# A helical minibinder against a DUF2076 domain-containing protein

The starting design was a 63-residue minibinder, two helices joined by a short loop, modelled against the helices of a DUF2076 domain-containing protein from the Klebsiella/Raoultella group.

Target sequence: MTTDITELAQSLKAAAIDAKELAIIARYSKGRAAAEKFYALANPNNIIALVEALEKARQRIEELESDLSEWTDCKHDGATYYDMSGQERCGRCGADV

Starting design: SSLKEKLSSLLANLVSQYRSISAILKSGGADSEEGAEALEEAVDAFEESFEELKEAIEEAISS

The binder's first helix laid Leu11, Val15 and Tyr18 along a nonpolar surface that included target Ile5, Leu8, Leu12 and Phe38. Its second helix set Val43, Phe46, Phe50 and Ile57 against a stretch running from target Ala34 to Leu54, while its acidic side chains paired with target Lys30 and Lys37. The binder's loop lay beside target residues Arg27 to Gly31.

All structures and outcomes were computed rather than measured, with each effect judged by comparing predicted interfaces. Every step applied one or more swaps to the working design, the best variant up to that point.

## 1. p.Leu7Ile

Leu7, in the binder's first helix, rested against target Ile5. Swapping it for isoleucine left computed binding about level, and the starting design was retained. Ile7 met the same partner, suggesting that this contact accepted either branching pattern.

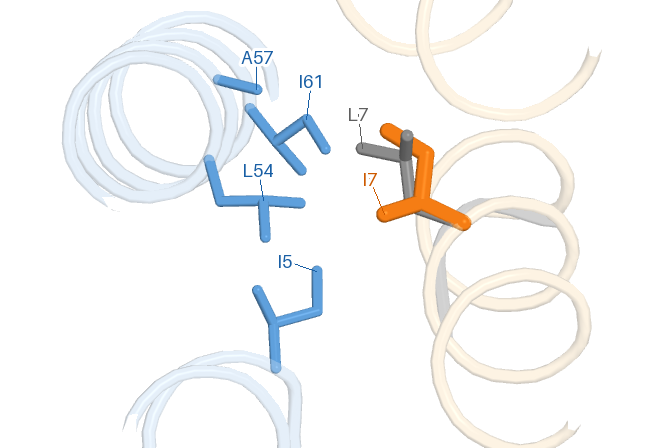
The p.Leu7Ile swap, with the old side chain in gray, the new one in orange, and target Ile5, Leu54, Ala57 and Ile61 in blue. Dashes in these pictures mark polar contacts in a single prediction; the description keeps to bonds found in a majority of the models.

## 2. p.Leu14Lys

Binder Leu14, further along that helix, only grazed target Leu12 and Leu50. The lysine variant ranked lower and was dropped. The new side chain could not be placed reliably, but a charge beside these nonpolar residues may have been costly.

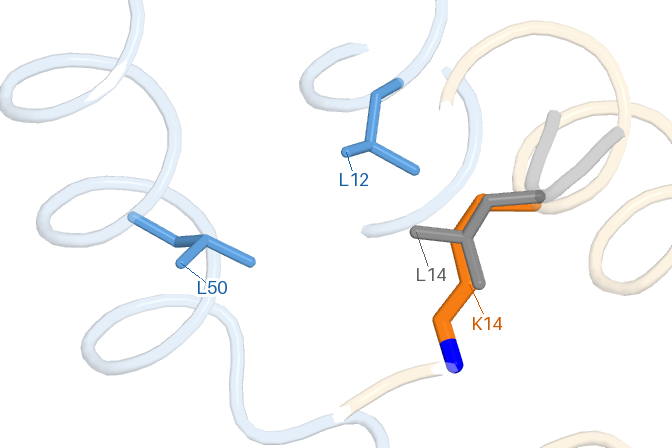
The p.Leu14Lys swap beside target Leu12 and Leu50.

## 3. p.Glu33Asp

At the start of the binder's second helix, Glu33 lay against target Tyr28. Shortening it to aspartate brought a predicted gain, and the variant became the working design.

Asp33 formed a salt bridge with target Lys30, and binder Ala30 gained backbone-to-backbone hydrogen bonds with target Lys30 and Gly31. The shorter acid probably let the two loops settle together, outweighing the packing that the first helix lost at target Ile5, Ala16 and Tyr39.

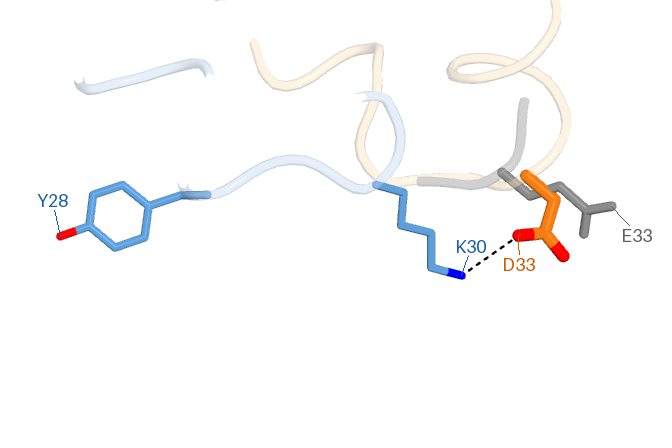
The p.Glu33Asp swap with target Tyr28 and Lys30.

## 4. p.Ile61Leu

Near the binder's C-terminus, Ile61 contacted target Lys56 and Ala57. With leucine there, the design ranked about the same, and the swap was not kept. Leu61 reached the same residues, as might be expected of an equally sized nonpolar side chain.

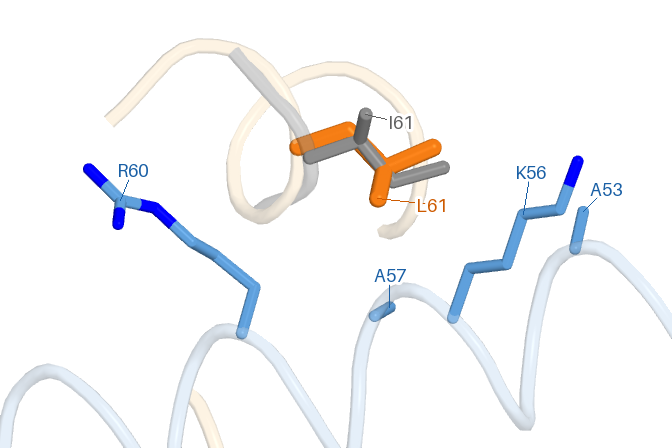
The p.Ile61Leu swap among target Ala53, Lys56, Ala57 and Arg60.

## 5. p.Leu3Val

Binder Leu3, early in the first helix, made only marginal contact with target Ile61. Valine produced no clear predicted change, so the working design stood. Val3 packed against target Ile61 and binder Leu7 regained target Ile5, but binder Ala60 lost target Ala57 and Ile61. These shifts may have cancelled out.

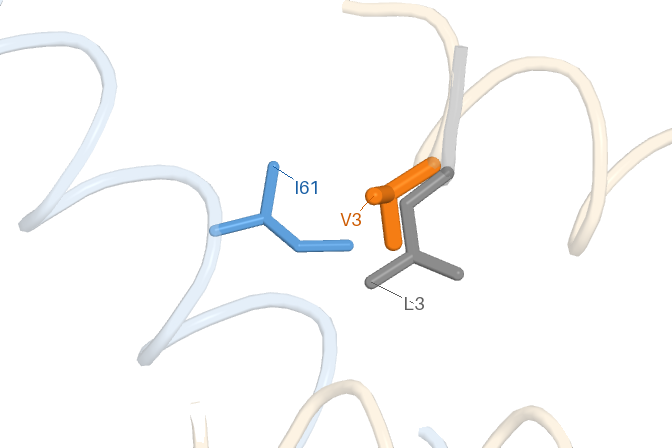
The p.Leu3Val swap next to target Ile61.

## 6. p.Leu25Ile

Toward the end of the binder's first helix, Leu25 touched target Leu22, Ala35 and Phe38. Computed binding went up with isoleucine, which joined Asp33 in the working design.

The new residue kept target Leu22 and exchanged its other partners for the target's own Ile25. Elsewhere, binder Tyr18 lost target Leu12 and binder Leu39 lost target Ala35. Because the two isomers are similarly nonpolar, the benefit probably came from shape, with a branch nearer the backbone fitting this target helix better.

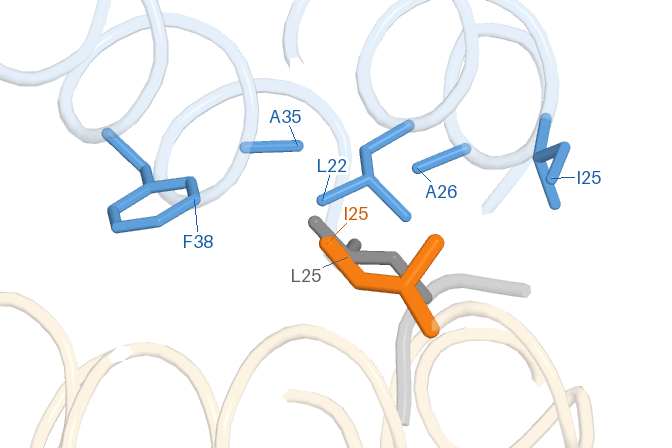
The binder's p.Leu25Ile swap with target Leu22, Ile25, Ala26, Ala35 and Phe38.

## 7. p.Leu39Ile and p.Glu40Asp

This step altered neighbours in the binder's second helix: Leu39, which lay against target Gly31 and Ala34, and Glu40, which skimmed Ala34. Together the swaps gave a predicted loss and were discarded.

Ile39 retained only target Ala34, Asp40 stayed peripheral, and binder Val43 lost its contact with Ala34. Thinner packing may explain the result, as may the weaker helix-forming tendency of both new residues, but their effects were not separated.

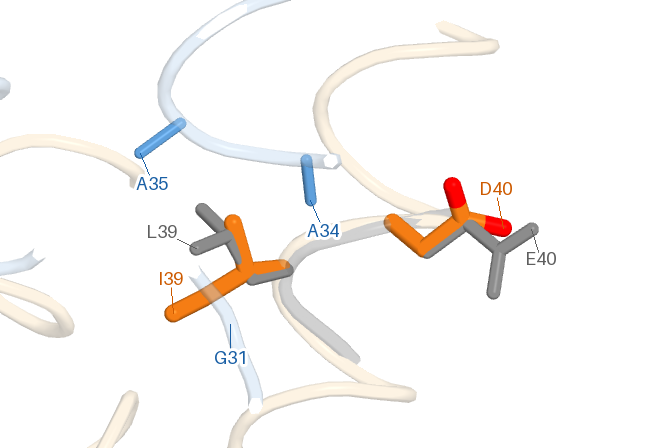
The p.Leu39Ile and p.Glu40Asp swaps near target Gly31, Ala34 and Ala35.

## 8. p.Tyr18Thr and p.Ser32Thr

Binder Tyr18 hydrogen-bonded to the backbone of target Ala15 and packed against that residue, Leu22, Phe38 and Ala42. Ser32, in the binder's loop, scarcely reached target Lys30. With threonine at both positions, computed binding went down, and neither swap was kept.

Thr18 touched only target Ala15, while Thr32 remained marginal. Binder Val15 gained target Leu12, but binder Phe46 and Phe50 lost target Ala42 and Ile47, respectively. Removing a ring that spanned two target helices was the likelier cause, although the pairing left this unproven.

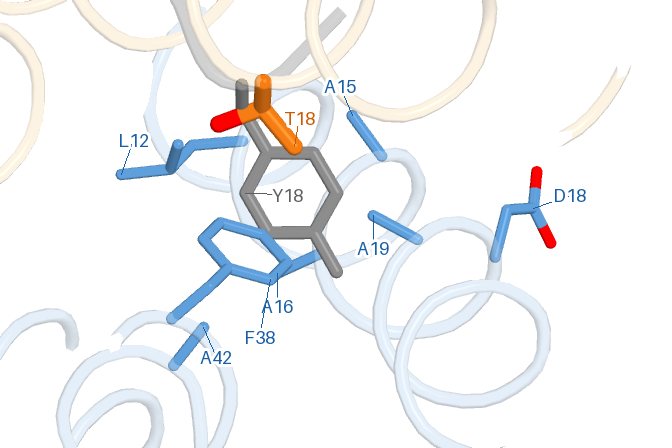
The p.Tyr18Thr swap amid target residues including Ala15, Ala19, Phe38 and Ala42.

## 9. p.Ile61Leu

Leucine again replaced binder Ile61, which still rested on target Lys56 and Ala57, now in a design carrying Ile25. The variant ranked lower and was set aside. Leu61 kept those partners, while binder Ser1 gained target Glu65 and binder Leu53 gained target Leu54, so the contacts did not explain the loss.

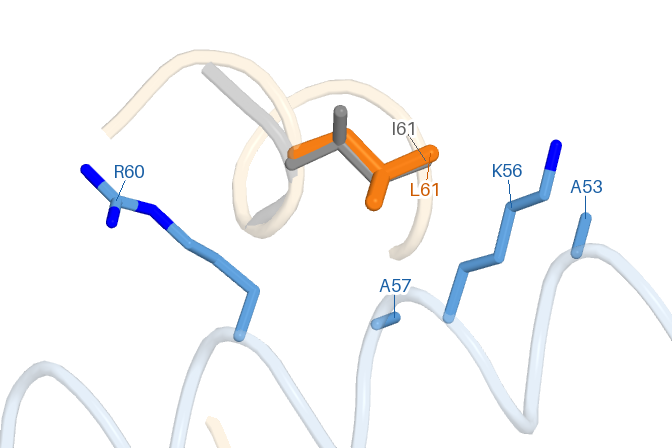
The p.Ile61Leu swap facing target Ala53, Lys56, Ala57 and Arg60.

## 10. p.Ala30Leu

In the binder's loop, the backbone of Ala30 was hydrogen-bonded to that of target Lys30 and Gly31. Introducing leucine caused a large predicted loss, and alanine stayed. Leu30 leaned on target Ala26 and Ser29, but the hydrogen bonds were gone. The bulkier side chain probably prevented the close approach that backbone pairing requires.

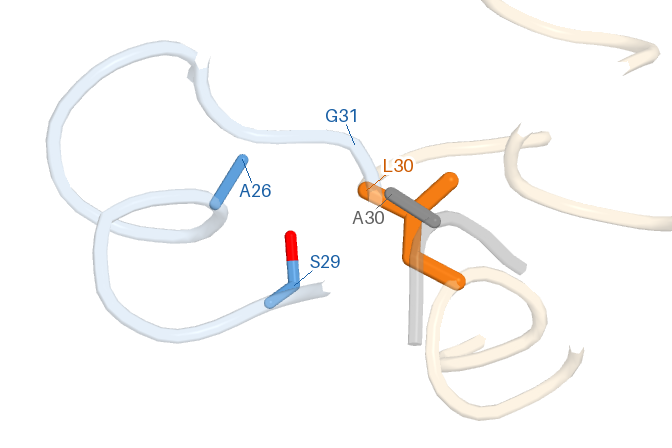
The p.Ala30Leu swap with target Ala26, Ser29 and Gly31.

## 11. p.Leu7Ile and p.Arg19His

Both swaps fell in the binder's first helix, where Leu7 now only brushed target Ile5, Ala57 and Ile61, and Arg19 lightly touched target Ser11. The pair ranked higher and was carried forward.

Ile7 packed against target Ile5, whereas His19 made only glancing contact with target Ala15. Binder Val15 gained target Leu12, and binder Ile57 lost target Leu50. The first helix may have seated more snugly. Isoleucine alone had been neutral in step 1, but on a different background, so neither swap could be given the credit.

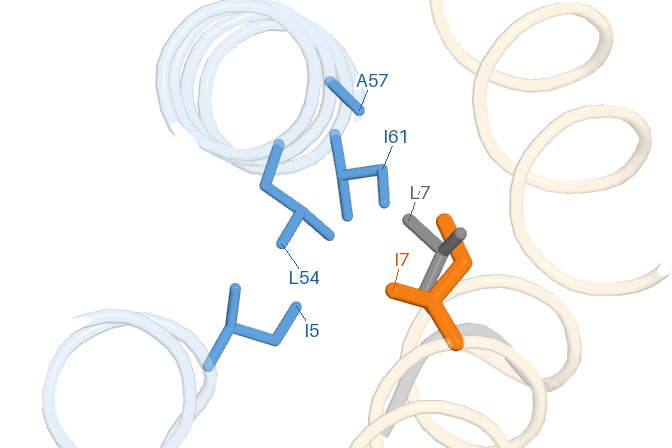
The p.Leu7Ile swap beside target Ile5, Leu54, Ala57 and Ile61.

## 12. p.Glu47Pro

Midway along the binder's second helix, Glu47 lay against target Lys37 and Leu41 and formed a salt bridge with the lysine. Computed binding went down sharply with proline, which was rejected.

Pro47 retained only target Leu41. Binder Ala12 also lost target Leu8, although binder Ile57 recovered target Leu50. Proline removed the charge pair and, lacking a backbone amide hydrogen, probably disturbed the helix too.

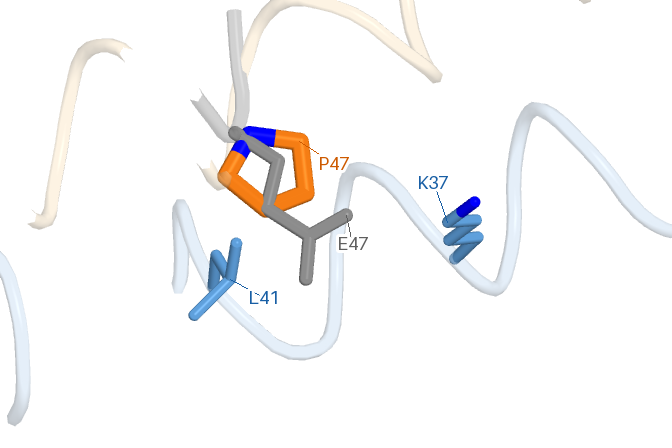
The p.Glu47Pro swap opposite target Lys37 and Leu41.

## 13. p.Tyr18Phe

This swap removed the hydroxyl from binder Tyr18, which hydrogen-bonded to the backbone of target Ala15 and nestled among Ala15, Ala16, Leu22, Phe38 and Ala42. The ranking hardly moved, and tyrosine was retained.

Phe18 lost the hydrogen bond and target Leu22 but preserved the remaining packing. Read alongside step 8, this suggested that the ring mattered more than its hydroxyl.

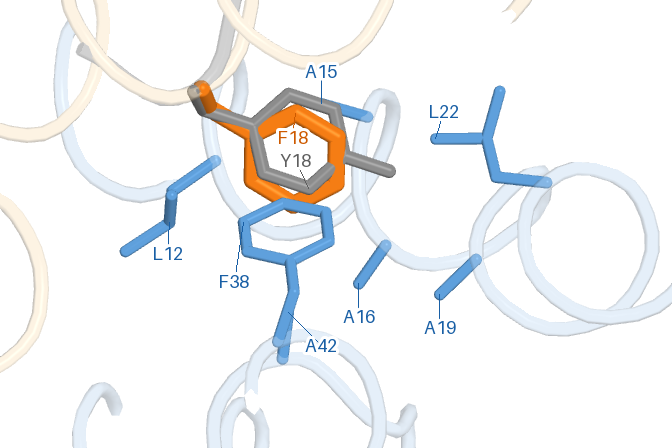
The p.Tyr18Phe swap among target residues including Ala15, Ala16, Leu22, Phe38 and Ala42.

## 14. p.Ile61Leu

Binder Ile61, still against target Lys56 and Ala57, was swapped for leucine in the design that now included Ile7 and His19. A predicted loss followed, leaving the working design unchanged.

Local contacts persisted, but distant ones shifted. Binder Tyr18 and Ser22 lost target Leu22 and binder Ala12 lost target Leu8, while binder Tyr18 and Leu39 gained target Leu12 and Ala35, respectively. Leucine had thus been neutral once and unfavourable twice, with no clear local explanation.

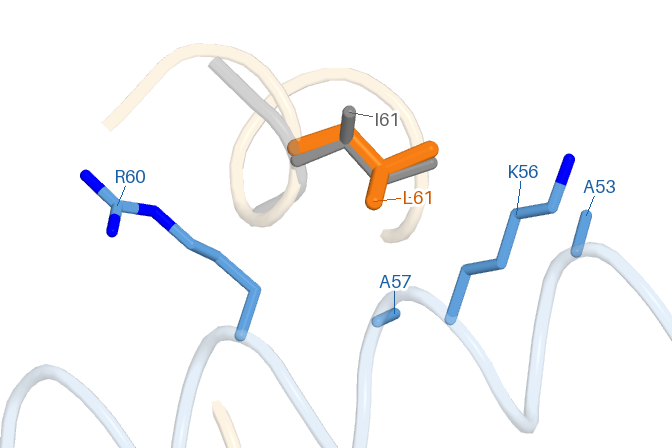
The p.Ile61Leu swap alongside target Ala53, Lys56, Ala57 and Arg60.

## 15. p.Lys4Ala and p.Ser32Thr

Lys4, in the binder's first helix, leaned on target Ile61, while binder Ser32 lay at the fringe of target Lys30. Computed binding was essentially unchanged by the two swaps, and neither was adopted.

Ala4 still reached target Ile61, and Thr32 stayed peripheral. Binder Glu5 gained target Met1, and binder Tyr18 gained target Leu12. The long, charged lysine seemed dispensable, and the apparent tolerance of Thr32 pointed further toward position 18 as the source of the loss in step 8.

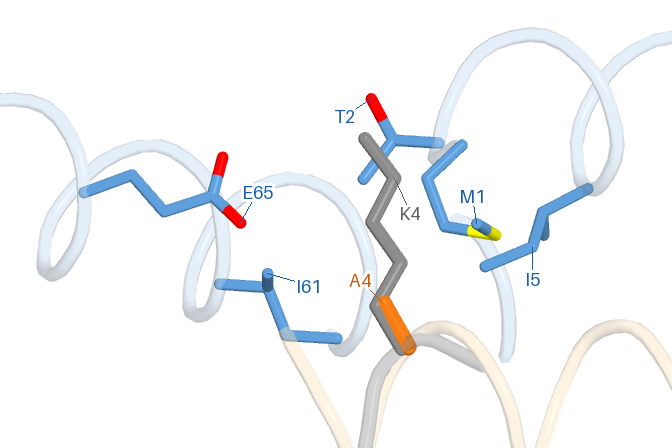
The p.Lys4Ala swap with target Met1, Thr2, Ile5, Ile61 and Glu65.

## 16. p.Ala36Glu

Binder Ala36, about a helical turn beyond Asp33, touched target Lys30. The glutamate variant ranked lower and was not kept.

Glu36 contacted target Lys30 and Gly31 without forming a salt bridge. Binder Asp33 lost its packing against the lysine, although binder Ile57 regained target Leu50. A second, longer acid may have crowded a site that Asp33 already served.

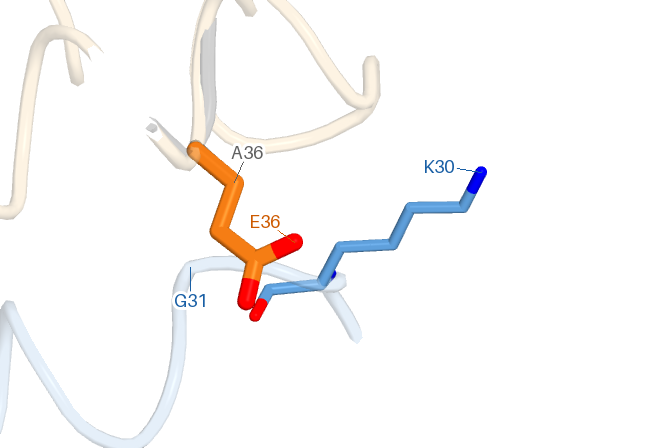
The p.Ala36Glu swap near target Lys30 and Gly31.

## The final design and what the target favours

The best design was the one reached in step 11. It carried p.Leu7Ile, p.Arg19His, p.Leu25Ile and p.Glu33Asp, and ranked far higher than the start in predicted binding.

Final design: SSLKEKISSLLANLVSQYHSISAIIKSGGADSDEGAEALEEAVDAFEESFEELKEAIEEAISS

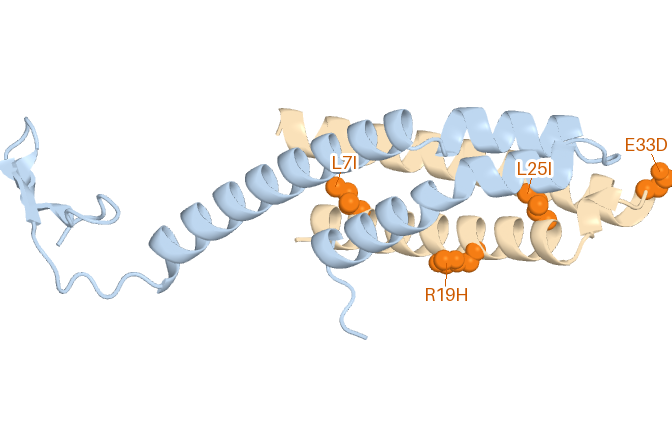
The whole final complex, with the target in pale blue, the binder in pale orange, and side chains that differ from the start as orange spheres.

The predictions favoured a broad nonpolar face with an aromatic ring at binder position 18, where tyrosine and phenylalanine both reached from target Ala15 to Phe38 and Ala42. Isoleucine was preferred to leucine at binder position 25 and, in the later designs, at position 61, while Ile7 and His19 were favoured as a pair. Binder Leu11, Val15, Val43, Phe46, Phe50 and Ile57 supplied much of the remaining modelled packing, but were never varied.

Among polar contacts, the predictions favoured a short acid at binder position 33 for target Lys30, and a small residue at binder position 30 that left room for backbone pairing between the loops. Binder Asp44 and Glu47 complemented target Lys37.

The changes to avoid, on the same computed evidence, were bulk at binder position 30 and proline at 47 above all, followed by lysine at 14 and glutamate at 36. The combination of Ile39 with Asp40 was also disfavoured, as, probably, was a small side chain in place of the ring at 18.